Redesigning a minibinder against a Staphylococcus cupin domain-containing protein

The target is a cupin domain-containing protein from Staphylococcus.

Target sequence: MITLKRNHIENLCNSRKMLLTDLPLNYEDSNHILIKDDYELQNIASLLNVTVRDLFELPKVKKGVIKQESKNAYRRTSQRNNKDYYTYEHMVTVPEESNLMSLKVILHCQNENDIQLNDGHPSKELVYVTKGSIRVDWVESNDEKKTDILNVGDSLYIYPNTPHSFMSLENNSELLAFNY

Starting minibinder sequence: GSSDTKYYFLRITHIDKDGKIDTNDFIVEVDDPYMEQIFKQAVNEVREKFSDGSVDIELLEVEDLSPYKDVPKIDVEQAIGILQQILNHQGDI

This is the structural model for those sequences.
């Protein structure tokens, strides 16, 4: 059994010129809607043309600050041609900021022959170099290949859908990457 | 009252196209039943989007934390944020 906030669902309906009665809903009480299972939840989301996540109203935040210790960070290491390429260490995150992904990135590629650009992504990306020096490679919209070098304290903005790669010019250079 | 804190063991496993496995384990502290629903729904969304197995979620409610003393503890808001980032930002950065 899943509980939704009636006012939140009503607001979603109103913004779509719909009424609560246009949805196949069951009410637990005057403030809450009771959904039997995930199938019904997906059906309601589809009828409103929203994601299932959008059906849940996040409560007003009562905490002023949330701290994550580095040892507790979500991490993964990507590979290219069976060699480590990046280690992503995620900065603290909250549900209200699900579209913001803030990373510490440790660069493992040190050989230009191993450079492999990504395909670009729809998110904007802001980069700040924190350790060592890096080489950035990217492809412009006219397919021209470009390269540049950044040192500690340098920053980049990468436009959406721009294929790119970071290579370390030293042992395990690091940068912060903010994708939003 | 019965507003006791719940704990979940959450394992997020990435399997890339080359077969590399990368696993993150968390103990998730949940003190609000409404946030618990949002958390479980985020888990369900990840399982559905990645039904091909490229991301796998193990979720287990736990009462005894002693087997998990070395597993990082996060609150439920952080866990939801991580799962939603996986949904929003899969792919190479």
């Amino acid at each position: 059994m899943i509980t939704l906030k009636r006012n939140h669902i009503e607001n979603l309906c109103n913004s779509r010129k719909m009424l609560l009665t246009d949805l196949p809903l069951n009410y637990e009480d005057s403030n809450h809607i009771l959904i039997k299972d995930d199938y019904e939840l997906q059906n309601i989301a589809s009828l409103l043309n929203v994601t299932v996540r959008d059906l849940f109203e996040l409560p007003k935040v009562k905490k002023g600050v949330i701290k994550q210790e580095s040892k507790n960070a979500y991490r993964r290491t990507s590979q290219r041609n069976n060699k480590d390429y990046y280690t992503y260490e995620h900065m603290v995150t909250v549900p209200e900021e699900s579209n913001l992904m803030s990373l510490k990135v440790i660069l493992h590629c040190q050989n230009e022959n191993d450079i492999q650009l990504n395909d670009g992504h729809p998110s904007k990306e802001l980069v700040y170099v924190t350790k060592g020096s890096i080489r950035v490679d990217w492809v412009e919209s006219n397919d021209e290949k470009k390269t540049d070098i950044l040192n500690v304290g340098d920053s980049l903005y990468i436009y959406p859908n721009t294929p790119h790669s970071f290579m370390s010019l030293e042992n395990n250079s690091e940068l912060l990457a903010f994708n939003y | 009252g019965s507003s006791d804190t719940k704990y979940y063991f959450l394992r997020i496993t990435h399997i890339d196209k080359d077969g590399k496995i990368d696993t993150n384990d968390f103990i998730v502290e949940v003190d609000d039943p409404y946030m618990e629903q949002i958390f479980k729904q985020a888990v369900n969304e990840v399982r559905e989007k990645f039904s091909d197995g490229s991301v796998d979620i193990e979720l287990l409610e736990v009462e005894d934390l002693s087997p998990y003393k070395d597993v990082p503890k996060i609150d439920v808001e952080q866990a939801i944020g991580i799962l939603q980032q996986i949904l929003n930002h899969q792919g190479d950065i």

Every structure and binding outcome described here is a computational prediction, not a measurement.

The first mutant carries Ile93Leu at the binder's C-terminus, where isoleucine packs against target Tyr88, Met101, Leu103, Glu125 and Asn179. Predicted affinity is maintained relative to the starting design, which remains the parent. Leucine keeps Tyr88 and Met101 and exchanges the other packing partners for His121, suggesting that either branched hydrophobic shape can be accommodated.

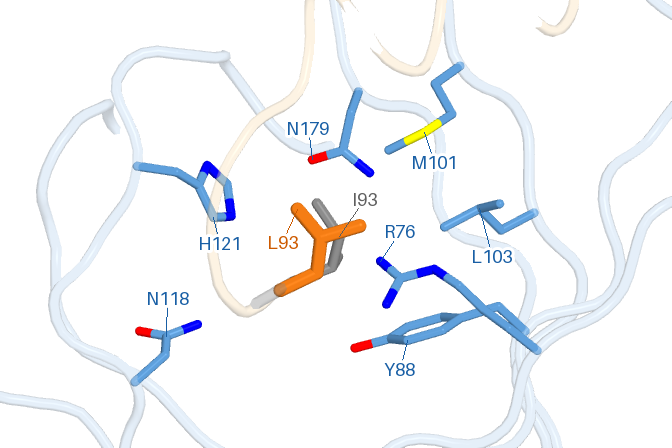
Ile93Leu near target Tyr88, Met101 and His121, with the old side chain gray, the new one orange and target residues blue. Only one of the repeated predictions is pictured each time, with dashes for its possible hydrogen bonds; the text follows the consensus of the predictions, so the two can differ.

Phe26Tyr adds a hydroxyl to a ring in the binder's second strand that rests on target Tyr74. By the model's reckoning, this mutant binds as well as the parent, and it is not kept. Tyrosine hydrogen-bonds to the backbone of target Asn72 and Tyr74, but the ring packing is lost, so one interaction may simply offset the other.

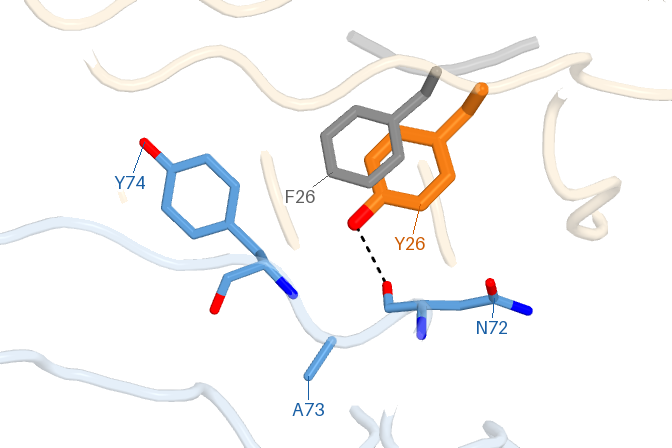
Phe26Tyr with target Asn72, Ala73 and Tyr74.

Glu77Gln removes a charge from the binder's second helix, where glutamate lies against target Pro95. Computed binding is the same, and the parent stands. Glutamine also lies against Pro95, so this contact probably does not need the charge.

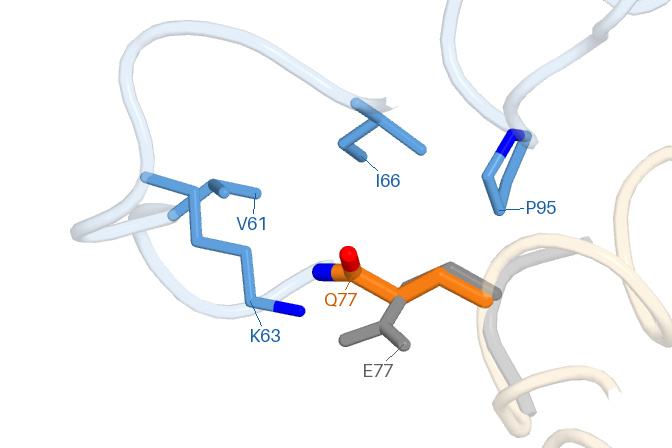
Glu77Gln with target Lys63, Ile66 and Pro95.

Ile38Tyr/Gln85Asn alters both binder helices. Ile38 packs on target Phe56, while Gln85 touches target Met101 and hydrogen-bonds to His90, Thr93 and the Leu100 backbone. With these replacements, the binder is predicted to bind better, and it becomes the parent. Tyr38 spreads across target Arg53, Phe56 and Leu58, and the shorter Asn85 keeps His90 and Met101. Binder Gln41 now packs on Arg53, and binder Gln84 hydrogen-bonds to it. A broad ring plausibly suits this partly hydrophobic patch, but neither replacement is tested alone, so the credit belongs to the pair.

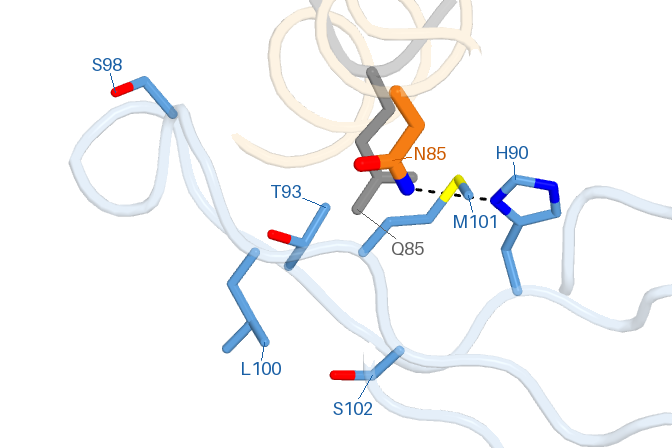
Gln85Asn with target His90, Thr93, Leu100 and Met101.

In Asp16Gln/Tyr38Trp, the first-strand aspartate only grazes target Thr77 and Gln79, while the tyrosine covers target Arg53, Phe56 and Leu58. Predicted affinity decreases against the parent, and both replacements are dropped. Gln16 gains hydrogen bonds to the backbone of Thr77 and Gln79. Trp38 reaches target Pro59 and Pro95 but leaves Arg53, as do binder Gln41 and Gln84. The bulkier ring may disturb the arrangement around that arginine, although Gln16 could also be responsible.

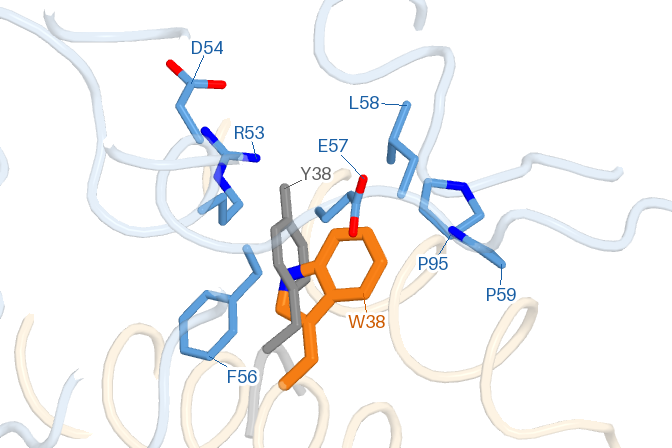
Tyr38Trp with target Arg53, Phe56, Leu58, Pro59 and Pro95.

Asp92Asn neutralizes a residue in the binder's tail that forms a salt bridge with target Arg80. The model rates this mutant level with the parent, which stays. Asparagine gives up the bridge and only brushes target Arg76, Tyr88 and His121. The bridge may be worth little, as is common when charges can interact with water instead.

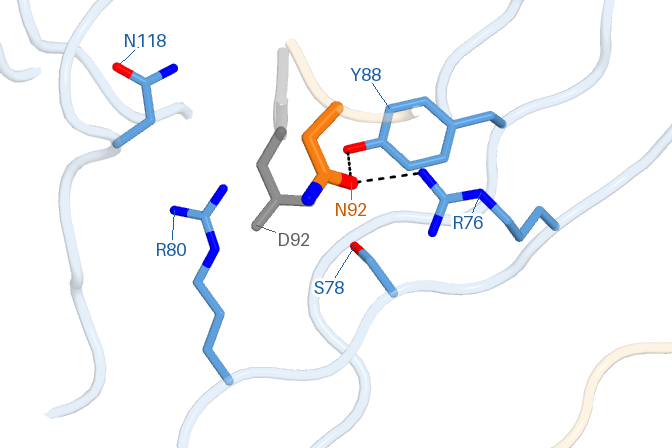
Asp92Asn with target Arg76, Arg80 and Tyr88.

Lys17His changes a binder loop residue that scarcely reaches target Gln79. Modelled binding is unchanged, and the replacement is left behind. Histidine finds no stable partner, as might be expected at the fringe of an interface.

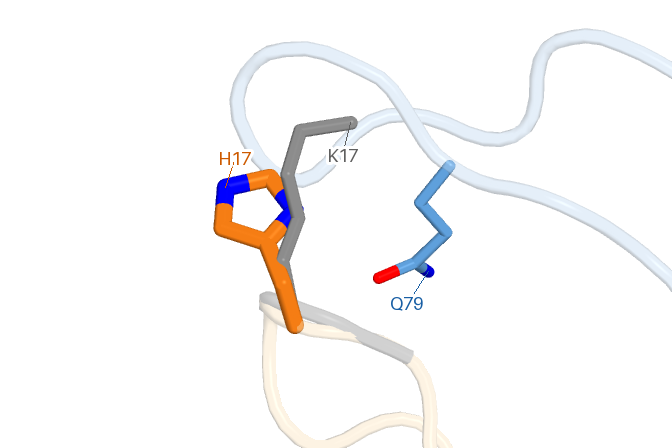
Lys17His with target Gln79.

Asp92Phe puts an aromatic ring in place of the tail aspartate that pairs with target Arg80. The resulting binder is expected to bind like the parent and is not adopted. Phenylalanine settles against target His121, while binder Ile93 loses its packing on target Leu103 and its backbone hydrogen bond to target Tyr88. The tail seems able to rearrange with little net effect.

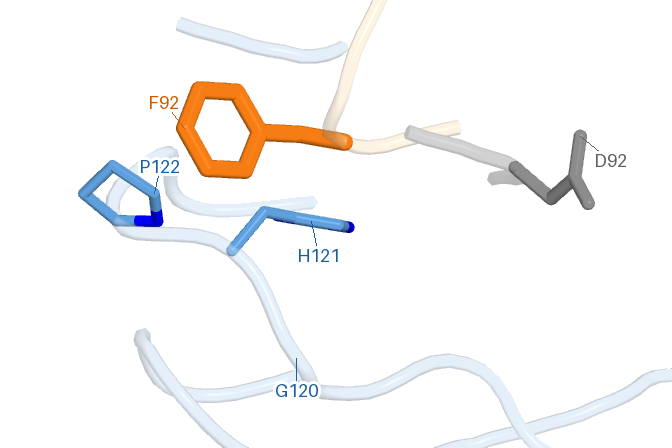
Asp92Phe with target Gly120, His121 and Pro122, the old binder overlaid on the new pose.

Gln84Tyr replaces a second-helix glutamine that packs on target Arg53 and Pro95, hydrogen-bonding to the arginine and to the proline's backbone. Computed affinity falls below the parent's, so glutamine stays. Tyrosine lies against target Arg53 and Ser98 but makes neither hydrogen bond, and binder Gln41 and Glu45 stop packing on Arg53. A flexible amide, able both to donate and to accept hydrogen bonds, probably links these sites in a way the rigid ring cannot.

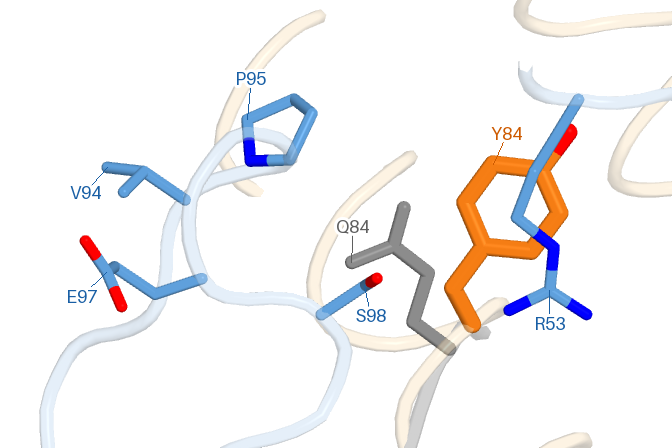
Gln84Tyr with target Arg53, Pro95 and Ser98.

Gln78Arg lengthens a side chain on the same helix that leans on target Ile66 and makes it positive. According to the model, this mutant is a stronger binder, and it becomes the parent. Arginine keeps Ile66 and hydrogen-bonds to the backbone of target Thr93, while its own backbone also bonds to that threonine. Binder Ile74 comes against target Asn72. Arginine likely suits the site by combining a long nonpolar stem with a hydrogen-bonding tip. The gain comes despite lost salt bridges from binder Asp75 and Asp92 to target Lys63 and Arg80, respectively.

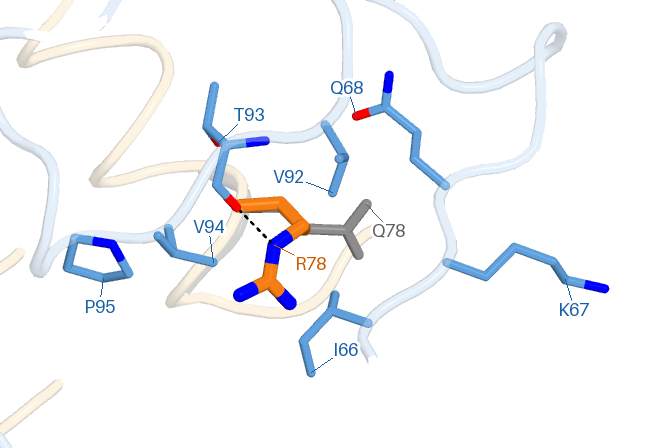
Gln78Arg with target Ile66, Val92 and Thr93.

Met35Phe/Asn88Tyr places a ring in each binder helix. Met35 packs on target Leu58 and Pro59, and Asn88 hydrogen-bonds to the backbone of target Ser98. Predicted binding stays about the same, and neither replacement is retained. Phe35 has the same partners as methionine, while the new tyrosine packs on Ser98 and hydrogen-bonds to target Arg53. The rings appear to substitute for existing contacts without improving on them.

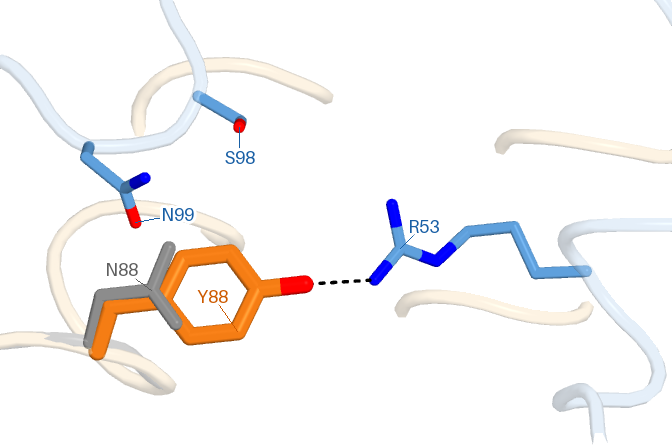
Asn88Tyr with target Arg53, Ser98 and Asn99.

Asp18Ser/Asn88Glu changes two binder residues that hydrogen-bond to the target's backbone: the loop residue Asp18 at Asn81 and Asn82, and Asn88 at Ser98. Carrying both, the binder is predicted to match the parent, which is kept. Ser18 bonds to target Gln79 instead, and Glu88 makes only glancing contact with target Ser98 and Asn99. The original bonds seem dispensable, though opposing effects could be hidden within the pair.

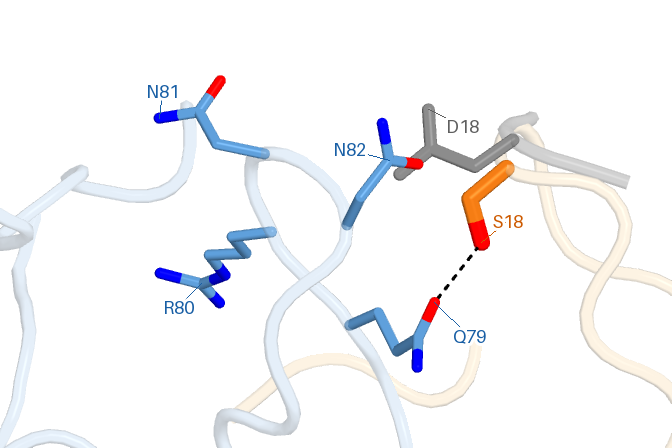
Asp18Ser with target Gln79, Asn81 and Asn82.

Gln90Arg/Asp92Tyr lies in the binder's tail. Gln90 lightly touches target Tyr74 and Arg76, and in this parent Asp92 rests on target His121. Modelled affinity holds steady, so the parent is unchanged. Arg90 has no lasting contact, whereas Tyr92 packs among target Arg76, Tyr88, His90 and Met101 and hydrogen-bonds to His90. The contacts do not explain why this brings no gain.

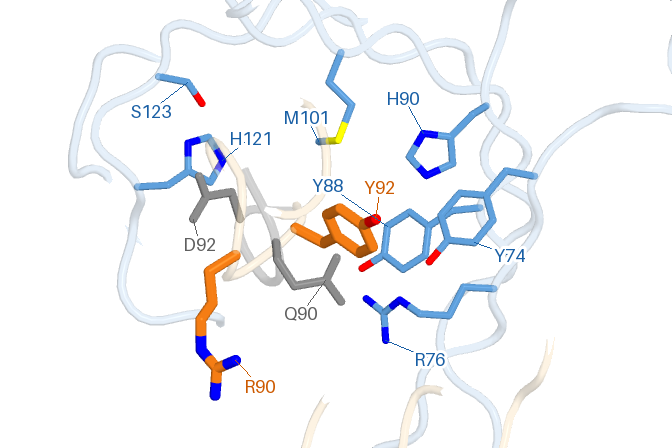
Gln90Arg/Asp92Tyr with target Arg76, Tyr88, His90 and Met101.

Lys20Asp reverses the charge of a second-strand binder residue that packs on target Gln79. The model finds this mutant as good a binder as the parent, and it is set aside. Aspartate also packs on Gln79, suggesting little preference for either charge.

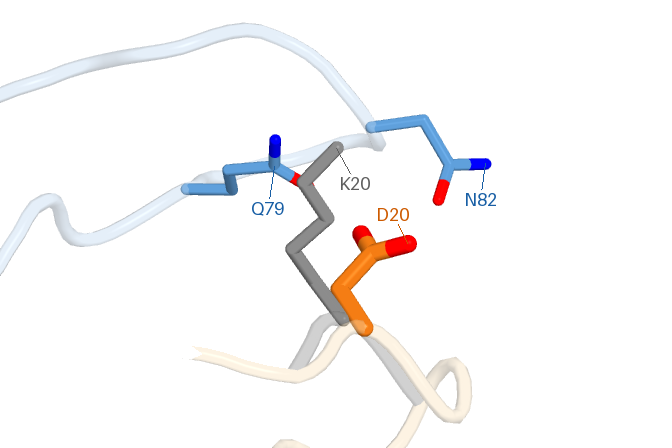
Lys20Asp with target Gln79 and Asn82.

Glu77Arg/Arg78Asn changes neighbors in the binder's second helix. Glu77 touches target Pro95, and Arg78 packs on target Ile66 and bonds to Thr93. Binding is predicted to be weaker, and the parent remains. Arg77 reaches both Ile66 and Pro95. Asn78 still bonds to the Thr93 backbone, but loses the Ile66 packing and the bond from its own backbone, and binder Ile74 leaves target Asn72. Shortening residue 78 is a plausible cause, given the earlier predicted gain from Gln78Arg, but Arg77 may contribute.

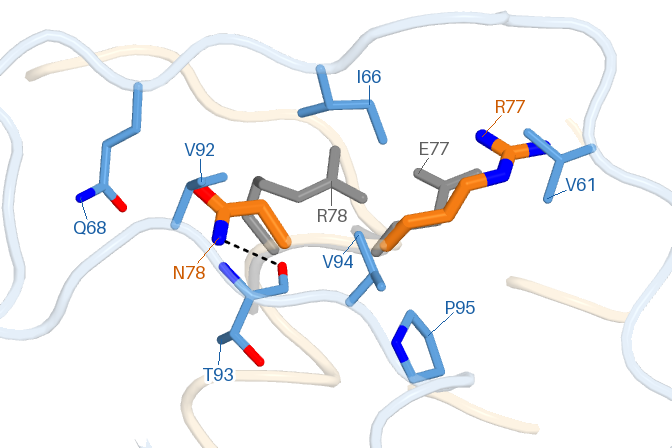
Glu77Arg/Arg78Asn with target Ile66, Thr93 and Pro95.

His14Asn shrinks a residue in the binder's first strand that hydrogen-bonds to target Tyr74 and packs on Arg76. With this replacement, the binder is expected to bind better than the parent and takes its place. Asparagine keeps both contacts, and the backbone of binder Gly91 gains a hydrogen bond to Arg76. The smaller amide may leave the arginine more room to meet the tail, although the contacts alone do not settle the cause.

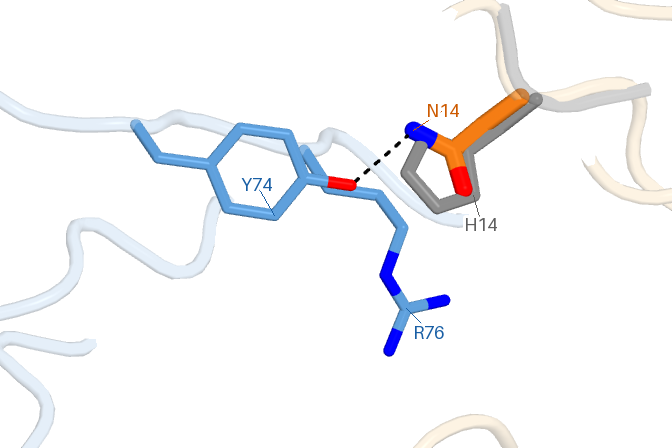
His14Asn with target Tyr74 and Arg76.

The best design overall carries His14Asn/Ile38Tyr/Gln78Arg/Gln85Asn. It is predicted to bind far better than the starting design, and its interface is modelled with confidence.

Final sequence: GSSDTKYYFLRITNIDKDGKIDTNDFIVEVDDPYMEQYFKQAVNEVREKFSDGSVDIELLEVEDLSPYKDVPKIDVERAIGILQNILNHQGDI

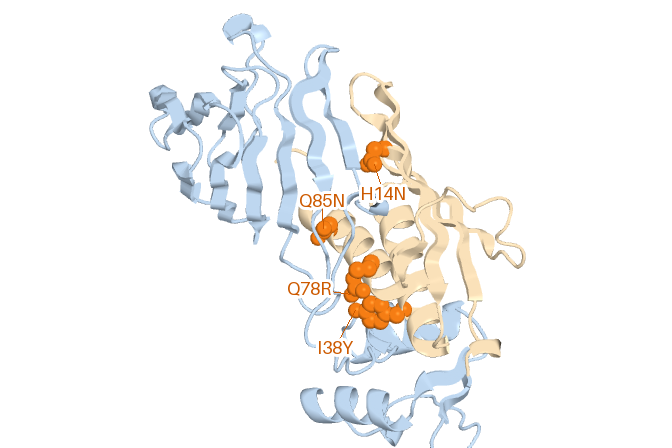
The final complex, with the target pale blue, the binder pale orange and side chains that differ from the start as orange spheres.

The predictions favor a binder that surrounds target Tyr74 with hydrophobic side chains, here Ile12, Phe26, Ile82 and Ile86, and places a small amide at position 14 beside target Tyr74 and Arg76. Binder Asp22 and Asn24 add hydrogen bonds to the adjoining target backbone, though neither is varied. Along the second helix, the model prefers a long hydrogen-bond donor, arginine, at 78 to span target Ile66 and Thr93, and glutamine at 84 to link target Arg53 with the Pro95 backbone. Tyrosine at 38, over target Arg53, Phe56 and Leu58, and asparagine at 85, against target His90 and Met101, are favored as a pair.

The predictions argue against tyrosine at binder position 84 and against the combinations Asp16Gln/Tyr38Trp and Glu77Arg/Arg78Asn, all of which disturb contacts around target Arg53 or Thr93. The replacements tried at binder positions 17, 18, 20, 26, 35, 88, 90, 92 and 93 leave computed binding about where it was, even when they add contacts. What the model favors is preserving the network around target Arg53 and matching side-chain length to each site, with extra bulk no guarantee of a gain.